# Nanobody substitutions against a TIGR04219 family beta-barrel protein

The target, an outer membrane beta-barrel protein from Gammaproteobacteria: MNKLFFASAALVLAASTQAATVKQAGIMSDYLFRGISQTNHDIGVYVKATNTNKNAYSSIRFININASEEAEGVPVEMDVNFGYNMQFDDFNIDLEVITYNYLVDTRSDETEFKIGTSLNNVLDINLYRGIKRNTWYPELVLEKYLSNRLYLDASAGVWLKDDVDDIGITGHVELGRDFPELYGIDIYVGASAISDSTPFGGEYDQDEEDINYLFGLRKNF

The starting nanobody, numbered sequentially rather than by an antibody scheme: QVQLVESGGGLVQAGGSLRLSCAASGRIREILVMGWFRQAPGKEREFVAAINIKSGDTYYADSVKGRFTISRDNAKNTVYLQMNSLKPEDTAVYYCAASEASDDVTDPEVYNYWGQGTQVTVSS

The predicted pose of the binder on its target:
Amino acid sequence: MNKLFFASAALVLAASTQAATVKQAGIMSDYLFRGISQTNHDIGVYVKATNTNKNAYSSIRFININASEEAEGVPVEMDVNFGYNMQFDDFNIDLEVITYNYLVDTRSDETEFKIGTSLNNVLDINLYRGIKRNTWYPELVLEKYLSNRLYLDASAGVWLKDDVDDIGITGHVELGRDFPELYGIDIYVGASAISDSTPFGGEYDQDEEDINYLFGLRKNF
Amino acid sequence: QVQLVESGGGLVQAGGSLRLSCAASGRIREILVMGWFRQAPGKEREFVAAINIKSGDTYYADSVKGRFTISRDNAKNTVYLQMNSLKPEDTAVYYCAASEASDDVTDPEVYNYWGQGTQVTVSS
């Protein structure tokens, strides 16, 4: 199983990297995914590559996580995504398959299907369906430059799970600045929150209902 | 997930000026370079100018240096091409393009997104 998974991931990476380069790398004080720390509030480091050919796109990301005490191996999450974007006059439809591969504990592996669109060219509206954990995650995303170098990234969403009455409202905001004089490194600060992590599930992600602040660096290549 | 819409094309006499605009929408934070290409009838699409929207670095084809200026206004998600001292040879359809990479900005194969084009006609 693990050997077949690594072979499949290597094949996907090879196919996706025929014309791809590393698009982004970053370091952050906390890897917060939809309000939930994946590093137990420790440093996250990632690399990501994306390839876009007309309407189709694919990406791969490696990022460290906090392994459970039961897990053995390398505490890394590998995300592999494939998507297709259809543009119409005033709107688009974006379809994506997202796979989350936890190399130290494949029991946590997940696949999500996404459908999304842009509203008035400023706001993305997305819906994710997680098929293993039976979750839904409606999401709004805003990405906006405030000036030539200062930008705001914000999102809000709701964790929902089949047959679970609790809901988890999430929010995330980053204020960042481009620094060309620092070899094109962005510096950003941000905050992330979740009201209730119960719909997400899993014992690794039981954060308190407080705001988590973060600081980070990233570079686009 | 990025759309590009050009505007500002038209008819102008030789020696005149035009300003082209390219408005970007969608997932703009993925974009690193925006540029302009042009295509005259029966010719291949050729590079005109590009700008790295994060650094502000600019690139120009030799044929337009000193006459054309590319600039950006990230708060409006817009890139401009100011075209001065226009010549009949500048007549073409001008295309806005955007790339997630900063390599080889003169190669159209590097650009992931393209606009529909705007006609510029320079009369003698």
């Amino acid at each position: 199983m693990n050997k077949l998974f690594f072979a499949s991931a290597a094949l996907v990476l090879a196919a996706s990297t025929q014309a791809a380069t590393v698009k982004q790398a970053g370091i952050m004080s906390d890897y917060l995914f939809r309000g939930i720390s994946q590093t137990n509030h420790d440093i996250g480091v990632y690399v990501k590559a994306t390839n876009t050919n007309k309407n189709a796109y694919s990406s791969i990301r490696f990022i460290n996580i906090n392994a459970s005490e039961e897990a053995e191996g390398v505490p890394v999450e590998m995300d592999v995504n494939f998507g297709y974007n259809m543009q119409f006059d005033d709107f688009n439809i974006d379809l994506e398959v997202i796979t989350y591969n936890y190399l130290v504990d494949t029991r946590s592996d997940e696949t999500e299907f996404k459908i999304g669109t842009s509203l008035n060219n400023v706001l993305d509206i997305n819906l994710y369906r997680g098929i293993k954990r039976n979750t839904w995650y409606p999401e709004l995303v805003l990405e906006k430059y405030l000036s030539n170098r200062l930008y705001l990234d914000a999102s809000a969403g709701v964790w929902l799970k089949d047959d679970v009455d609790d809901i988890g409202i999430t929010g995330h905001v980053e204020l960042g600045r481009d620094f060309p004089e620092l070899y094109g490194i962005d510096i950003y600060v941000g905050a992330s929150a979740i009201s209730d992590s119960t719909p997400f599930g899993g014992e690794y992600d039981q954060d308190e209902e407080d705001i988590n602040y973060l600081f980070g660096l990233r570079k686009n290549f | 997930q990025v759309q590009l819409v050009e505007s500002g094309g038209g008819l102008v006499q030789a020696g005149g000026s035009l300003r082209l605009s390219c408005a970007a929408s969608g997932r703009i934070r993925e974009i690193l370079v925006m540029g302009w290409f042009r295509q005259a009838p029966g010719k291949e699409r050729e590079f005109v100018a590009a700008i790295n929207i994060k650094s502000g670095d600019t690139y120009y084809a030799d044929s337009v240096k000193g006459r054309f200026t590319i600039s950006r206004d990230n708060a409006k998600n817009t890139v401009y091409l100011q075209m001065n001292s226009l010549k009949p040879e500048d007549t073409a359809v001008y295309y806005c393009a955007a790339s997630e990479a900063s390599d080889d900005v003169t190669d159209p194969e590097v650009y992931n997104y393209w606009g529909q084009g705007t006609q510029v006609t320079v009369s003698s």

The site lay mostly on the target's strands. The binder's CDR1 sat by Glu143, Tyr145, Tyr151 and Asp153, CDR2 reached Asp178, Pro180 and Asp186, and CDR3 lay near Thr52. Every structure and binding verdict here came from computation, not experiment. Each variant was built on and compared with the best design so far, called the reference.

## CDR3 and CDR1 across the strands

The first variant was Glu100→Ser, at a CDR3 position that only grazed the target's Thr50 and Thr52. It ranked about level, so the reference stayed. Serine rested against the target's Val22, and the glutamate had apparently contributed little.

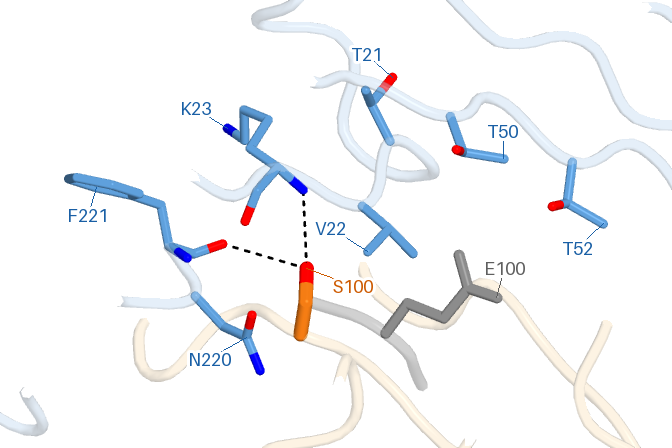
Glu100→Ser near target Val22, Thr50 and Thr52, with the old side chain gray, the new one orange and target residues blue. These views use one predicted model apiece and draw its polar contacts as dashes; the text goes by what most predictions agree on, which may be fewer bonds.

Next came Gly26→Pro/Arg29→Leu/Glu109→Asn. Gly26 had skimmed the target's Asn121, and Glu109 had no steady partner. Arg29 had lain against Glu143, Tyr145 and Tyr151 and formed a salt bridge with Asp153, close to the target's like-charged Arg218.

This variant was predicted to bind better and became the reference. Pro26 met Ser118 and Val122, while Asn109 brushed Ala20. Leu29 covered the same patch as the arginine, and the backbones of binder residues 28 and 29 now hydrogen-bonded to Glu143. Proline may have stiffened the loop, and leucine suited the tyrosine rings without repelling Arg218, but their effects could not be separated.

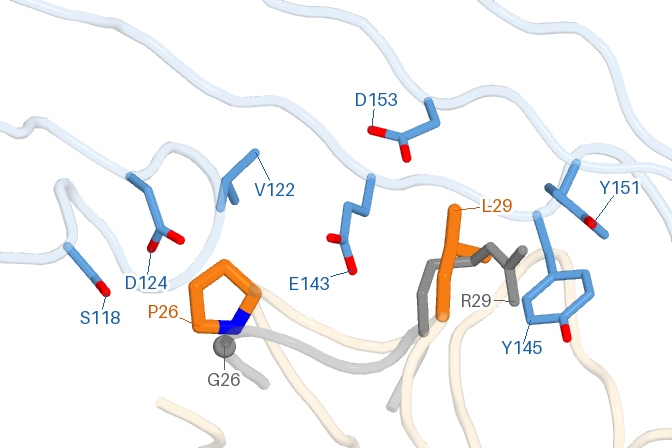
Arg29→Leu and Gly26→Pro with target Ser118, Val122, Glu143, Tyr145 and Tyr151.

Leu32→Val shortened a CDR1 residue that had no steady target contact in the reference. It ranked higher and was kept. Valine only grazed the target's Asn220, so the contacts did not explain the gain.

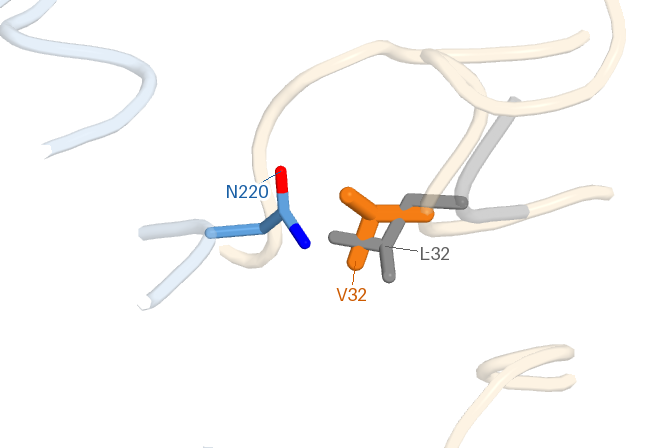
Leu32→Val beside target Asn220.

In Ser55→Asp/Glu100→Ser/Tyr113→Trp, the old serine had rested on the target's Pro180 and the tyrosine on Thr52, which Glu100 also skimmed. The variant was more likely to bind, by the model, and all three substitutions were carried forward. Asp55 stayed on Pro180, Ser100 met Val22, and Trp113 touched Thr52 only lightly. The binder's Arg27, Val32 and Asn112 gained contacts with Val141, Asn220 and Ala20, respectively, suggesting a broader settling of the interface.

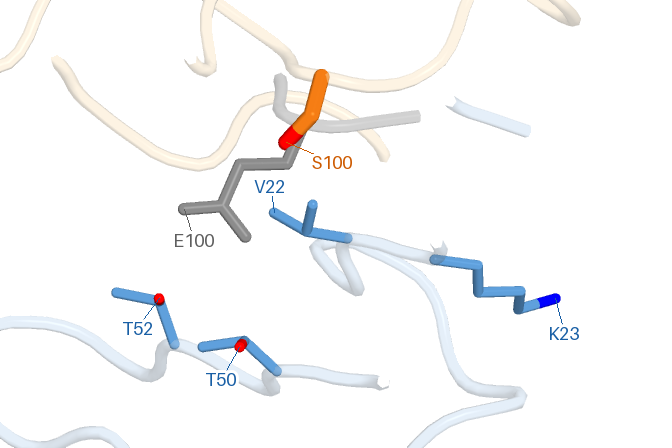
Glu100→Ser with target Val22, Thr50 and Thr52.

## CDR1 at the tyrosine patch, and the CDR3 edge

Arg27→Tyr/Leu29→Ser/Asn109→Phe replaced an arginine salt-bridged to the target's Asp124, the leucine on Tyr145 and Tyr151, and an asparagine just reaching Ala19 and Ala20. It ranked far lower, and the model could not place it reliably. Losing both a charge pair and a nonpolar contact in CDR1 was a plausible cause.

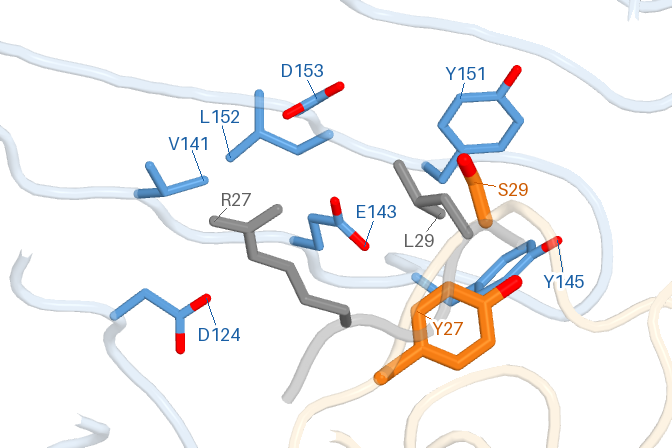
Leu29→Ser and Arg27→Tyr overlaid on the reference pose, with target Asp124, Glu143, Tyr145 and Tyr151.

Leu29→Tyr/Asn112→Gly changed the same leucine, along with an asparagine hydrogen-bonded to the backbone of the target's Ala20. Predicted binding was much worse. Tyr29 reached Asp153, Arg218 and Asn220 but left Glu143 and Tyr145, and glycine had no side chain to keep the Ala20 bond. The binder's Arg27 also slipped off Asp124 and Val141, so the larger ring may have displaced CDR1.

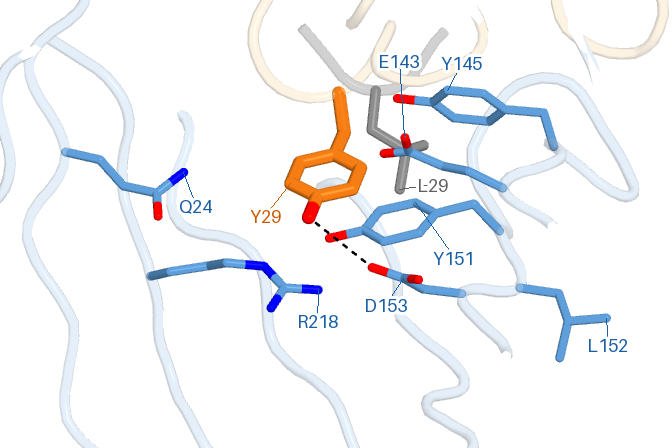
Leu29→Tyr among target Glu143, Tyr145, Tyr151, Asp153 and Arg218.

Leu29→Arg/Ser100→Thr/Asn112→Phe revisited both positions and added the serine resting on the target's Val22. By the model, it was far less likely to bind. Arg29 formed salt bridges with Glu143 and Asp153 but lacked leucine's backbone bond, and Arg27 lost its packing against the target. Thr100 stayed on Val22, while Phe112 touched Ala20 without a hydrogen bond. The new charge pairs apparently did not cover those losses.

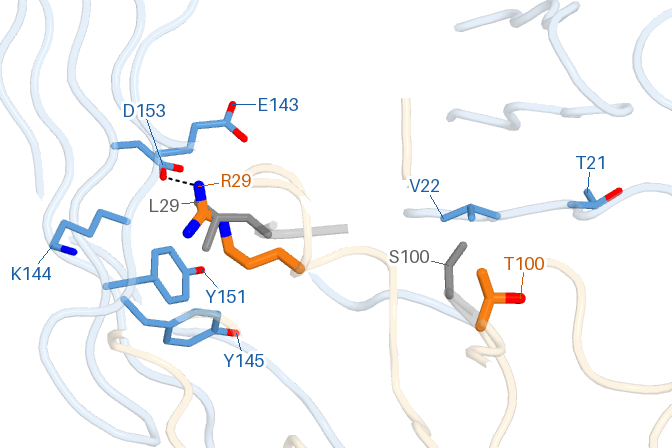
Leu29→Arg and Ser100→Thr with target Val22, Glu143, Tyr145 and Asp153.

Ser100→Gly/Tyr111→Arg removed the side chain on the target's Val22 and replaced a tyrosine that brushed Ala20. This pair ranked higher and became the reference. Neither new residue made more than glancing contact, but the binder's Asn112 gained packing and hydrogen bonds with Thr52. The benefit was probably indirect, perhaps from CDR3 settling differently.

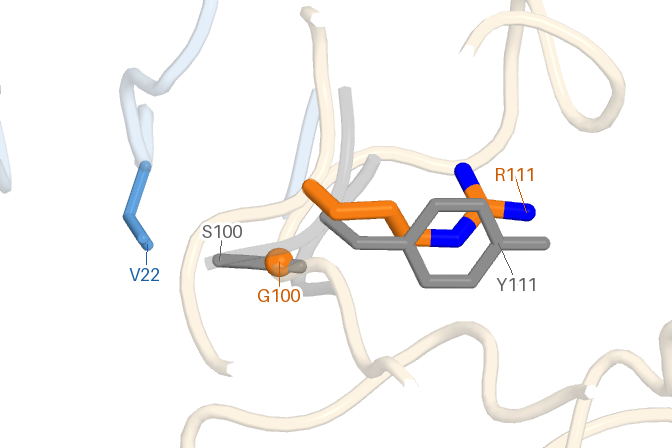
Ser100→Gly and Tyr111→Arg, with target Val22.

## CDR1 along the Glu143 strand

Ile28→His replaced a residue that lay along the target's Glu143, Lys144 and Tyr145, with a backbone hydrogen bond to Glu143. This substitution alone was predicted to bind far worse. Histidine shifted toward Tyr151 and bonded to Asp153, and both it and neighboring Leu29 lost their backbone bonds to Glu143. The branched, nonpolar isoleucine likely held the loop in register with that strand.

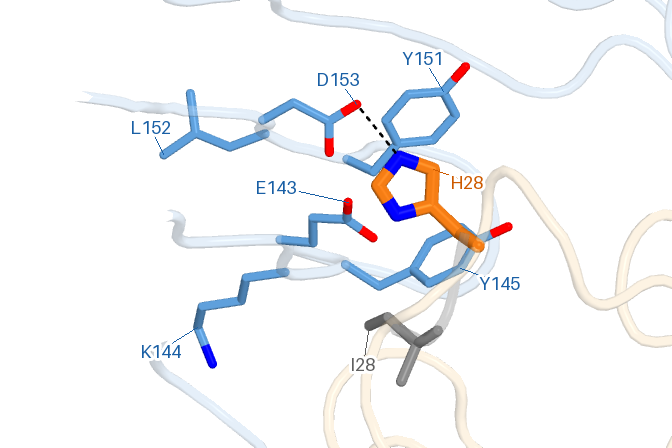
Ile28→His with target Glu143, Lys144, Tyr145, Tyr151 and Asp153.

In Pro26→Arg/Ser102→Ile/Asn109→Gln, the proline had sat on the target's Val122 and Asp124, while the other two only skimmed Phe221 and the Ala19–Ala20 stretch, respectively. The ranking fell sharply. Arg26 formed salt bridges with Asp124 and Glu143, and the binder's Arg27 lost those same bridges. Ile102 found no steady partner and Gln109 stayed peripheral. The added arginine seemed merely to compete with its neighbor, at the cost of proline's rigidity.

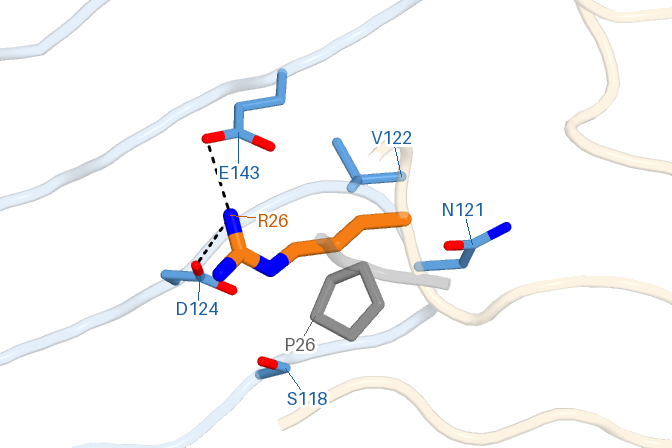
Pro26→Arg near target Val122, Asp124 and Glu143.

Arg27→Asp/Ser102→Arg altered the arginine bridging the target's Asp124 and Glu143, plus the serine near Phe221. It ranked far lower, with no dependable binding mode. A carboxylate facing two acidic residues would probably be repelled, although Arg102 may also have contributed.

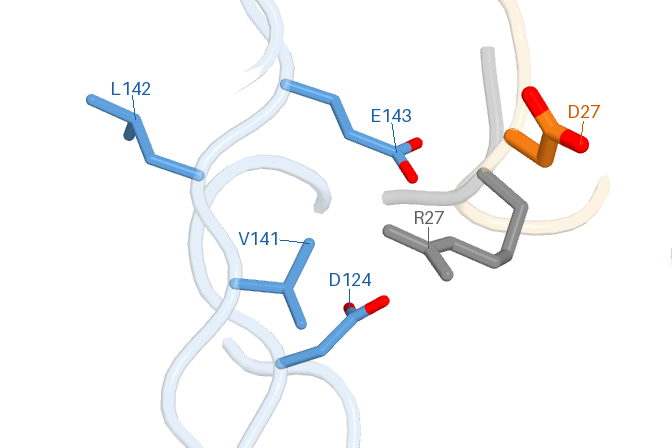
Arg27→Asp facing target Asp124, Val141 and Glu143.

## CDR2 and the flanking loops

Leu29→Arg/Lys54→Tyr changed the leucine on the tyrosine patch and the CDR2 lysine salt-bridged to the target's Asp178 and Asp186. The model judged it much less likely to bind and found no trustworthy placement. Earlier designs with Arg29 had still docked, which pointed to the lysine's lost charge as an added liability.

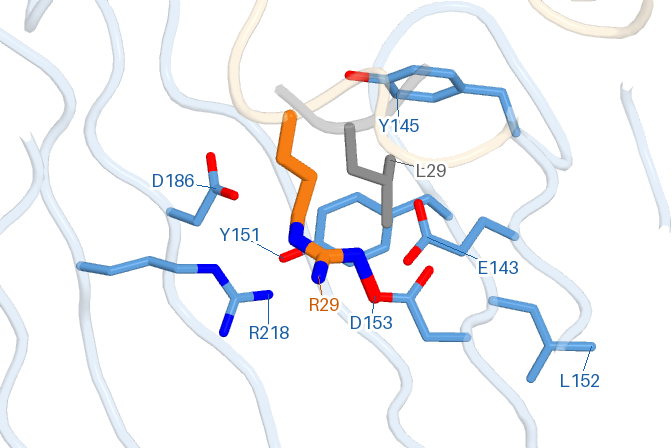
Leu29→Arg with target Glu143, Tyr145, Tyr151 and Asp153.

Leu29→Glu/Lys54→Leu/Gly100→Asn altered those two sites and the glycine hovering by the target's Val22, Asn220 and Phe221. It was predicted to bind far worse, and its position was uncertain. Glutamate would have faced the acidic Glu143 and Asp153, and leucine could not replace the lysine's salt bridges.

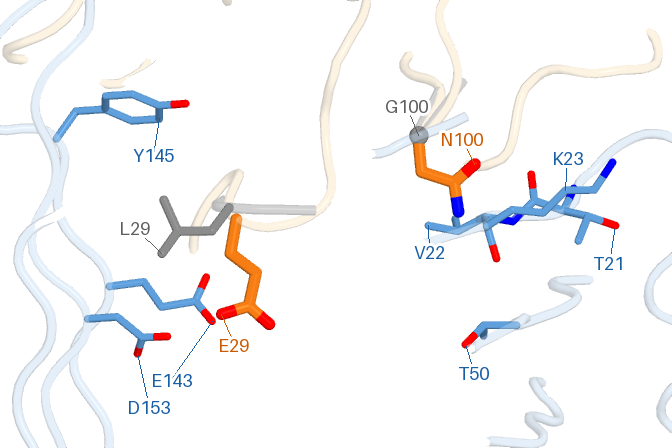
Leu29→Glu and Gly100→Asn overlaid on the reference pose, with target Val22, Glu143 and Asp153.

Ile53→Val/Gly100→Tyr paired the same glycine position with an isoleucine leaning on the target's Tyr145. It ranked far below the reference. Val53 lost Tyr145 and only brushed Asp178, while Tyr100 reached Thr50 and Thr52. The binder's Ile28 also left Tyr145, and Asn112 lost its Ala20 bond. Thinner cover on Tyr145, crowding in CDR3, or both could have been responsible.

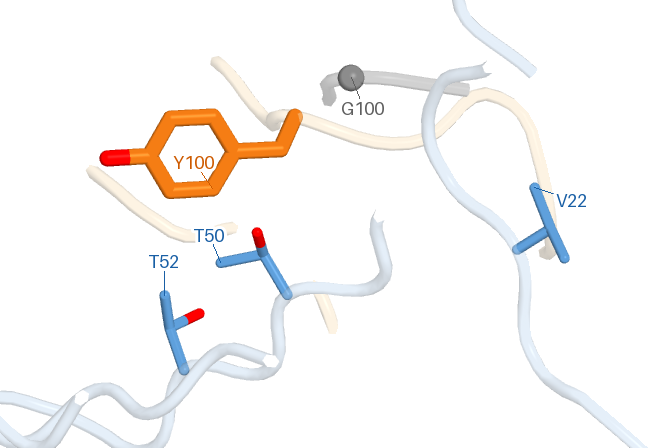
Gly100→Tyr with target Val22, Thr50 and Thr52.

Leu29→Met changed only the leucine spanning the target's Glu143, Tyr145, Tyr151 and Asp153. It was predicted to bind worse. Methionine kept the backbone bond and the Tyr151 contact but lost Tyr145 and Asp153, and the binder's Ile53 came off Tyr145 too. Leucine's branched shape seemed to matter beyond its hydrophobicity.

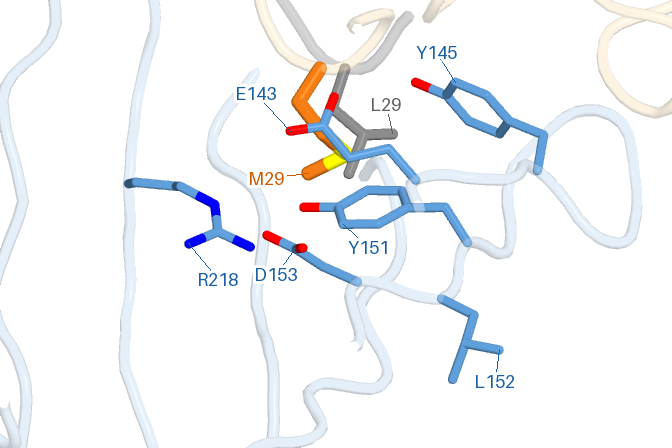
Leu29→Met with target Glu143, Tyr145, Tyr151 and Asp153.

## The interface as a whole

The best design was the Ser100→Gly/Tyr111→Arg variant, which ranked far above the start and had a confidently predicted interface. In all, it carried Gly26→Pro/Arg29→Leu/Leu32→Val/Ser55→Asp/Glu100→Gly/Glu109→Asn/Tyr111→Arg/Tyr113→Trp.

Its sequence: QVQLVESGGGLVQAGGSLRLSCAASPRILEIVVMGWFRQAPGKEREFVAAINIKDGDTYYADSVKGRFTISRDNAKNTVYLQMNSLKPEDTAVYYCAASGASDDVTDPNVRNWWGQGTQVTVSS

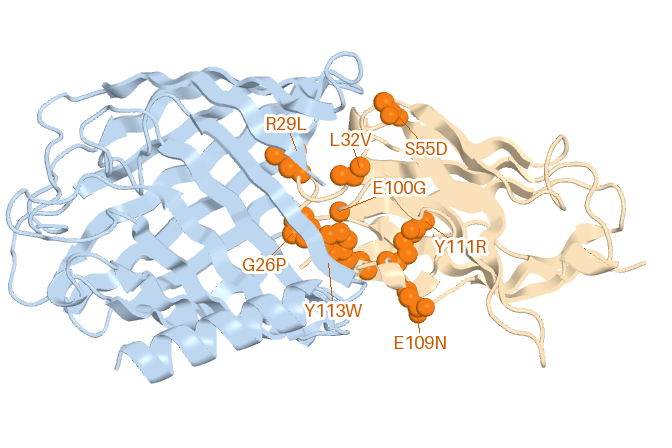
The final complex, with the target pale blue, the binder pale orange and side chains differing from the start as orange spheres.

The predictions favored a binder anchored by CDR1. Branched, nonpolar Ile28 and Leu29 lay on the target's Tyr145 region with their backbones bonded to Glu143, the clearest preference because each was tested alone. Valine was likewise preferred to leucine at 32.

Evidence from combined substitutions supported Pro26 on the target's Val122, Ile53 on Tyr145, and positive side chains at 27 and 54, facing Asp124/Glu143 and Asp178/Asp186. In CDR3, it favored a small residue at 100 and Asn112 hydrogen-bonding to Ala20 and Thr52.

The changes to avoid, by the model, were acidic residues facing the target's carboxylates, rings or charges at 28 and 29, and new salt bridges that came at the expense of CDR1's existing contacts.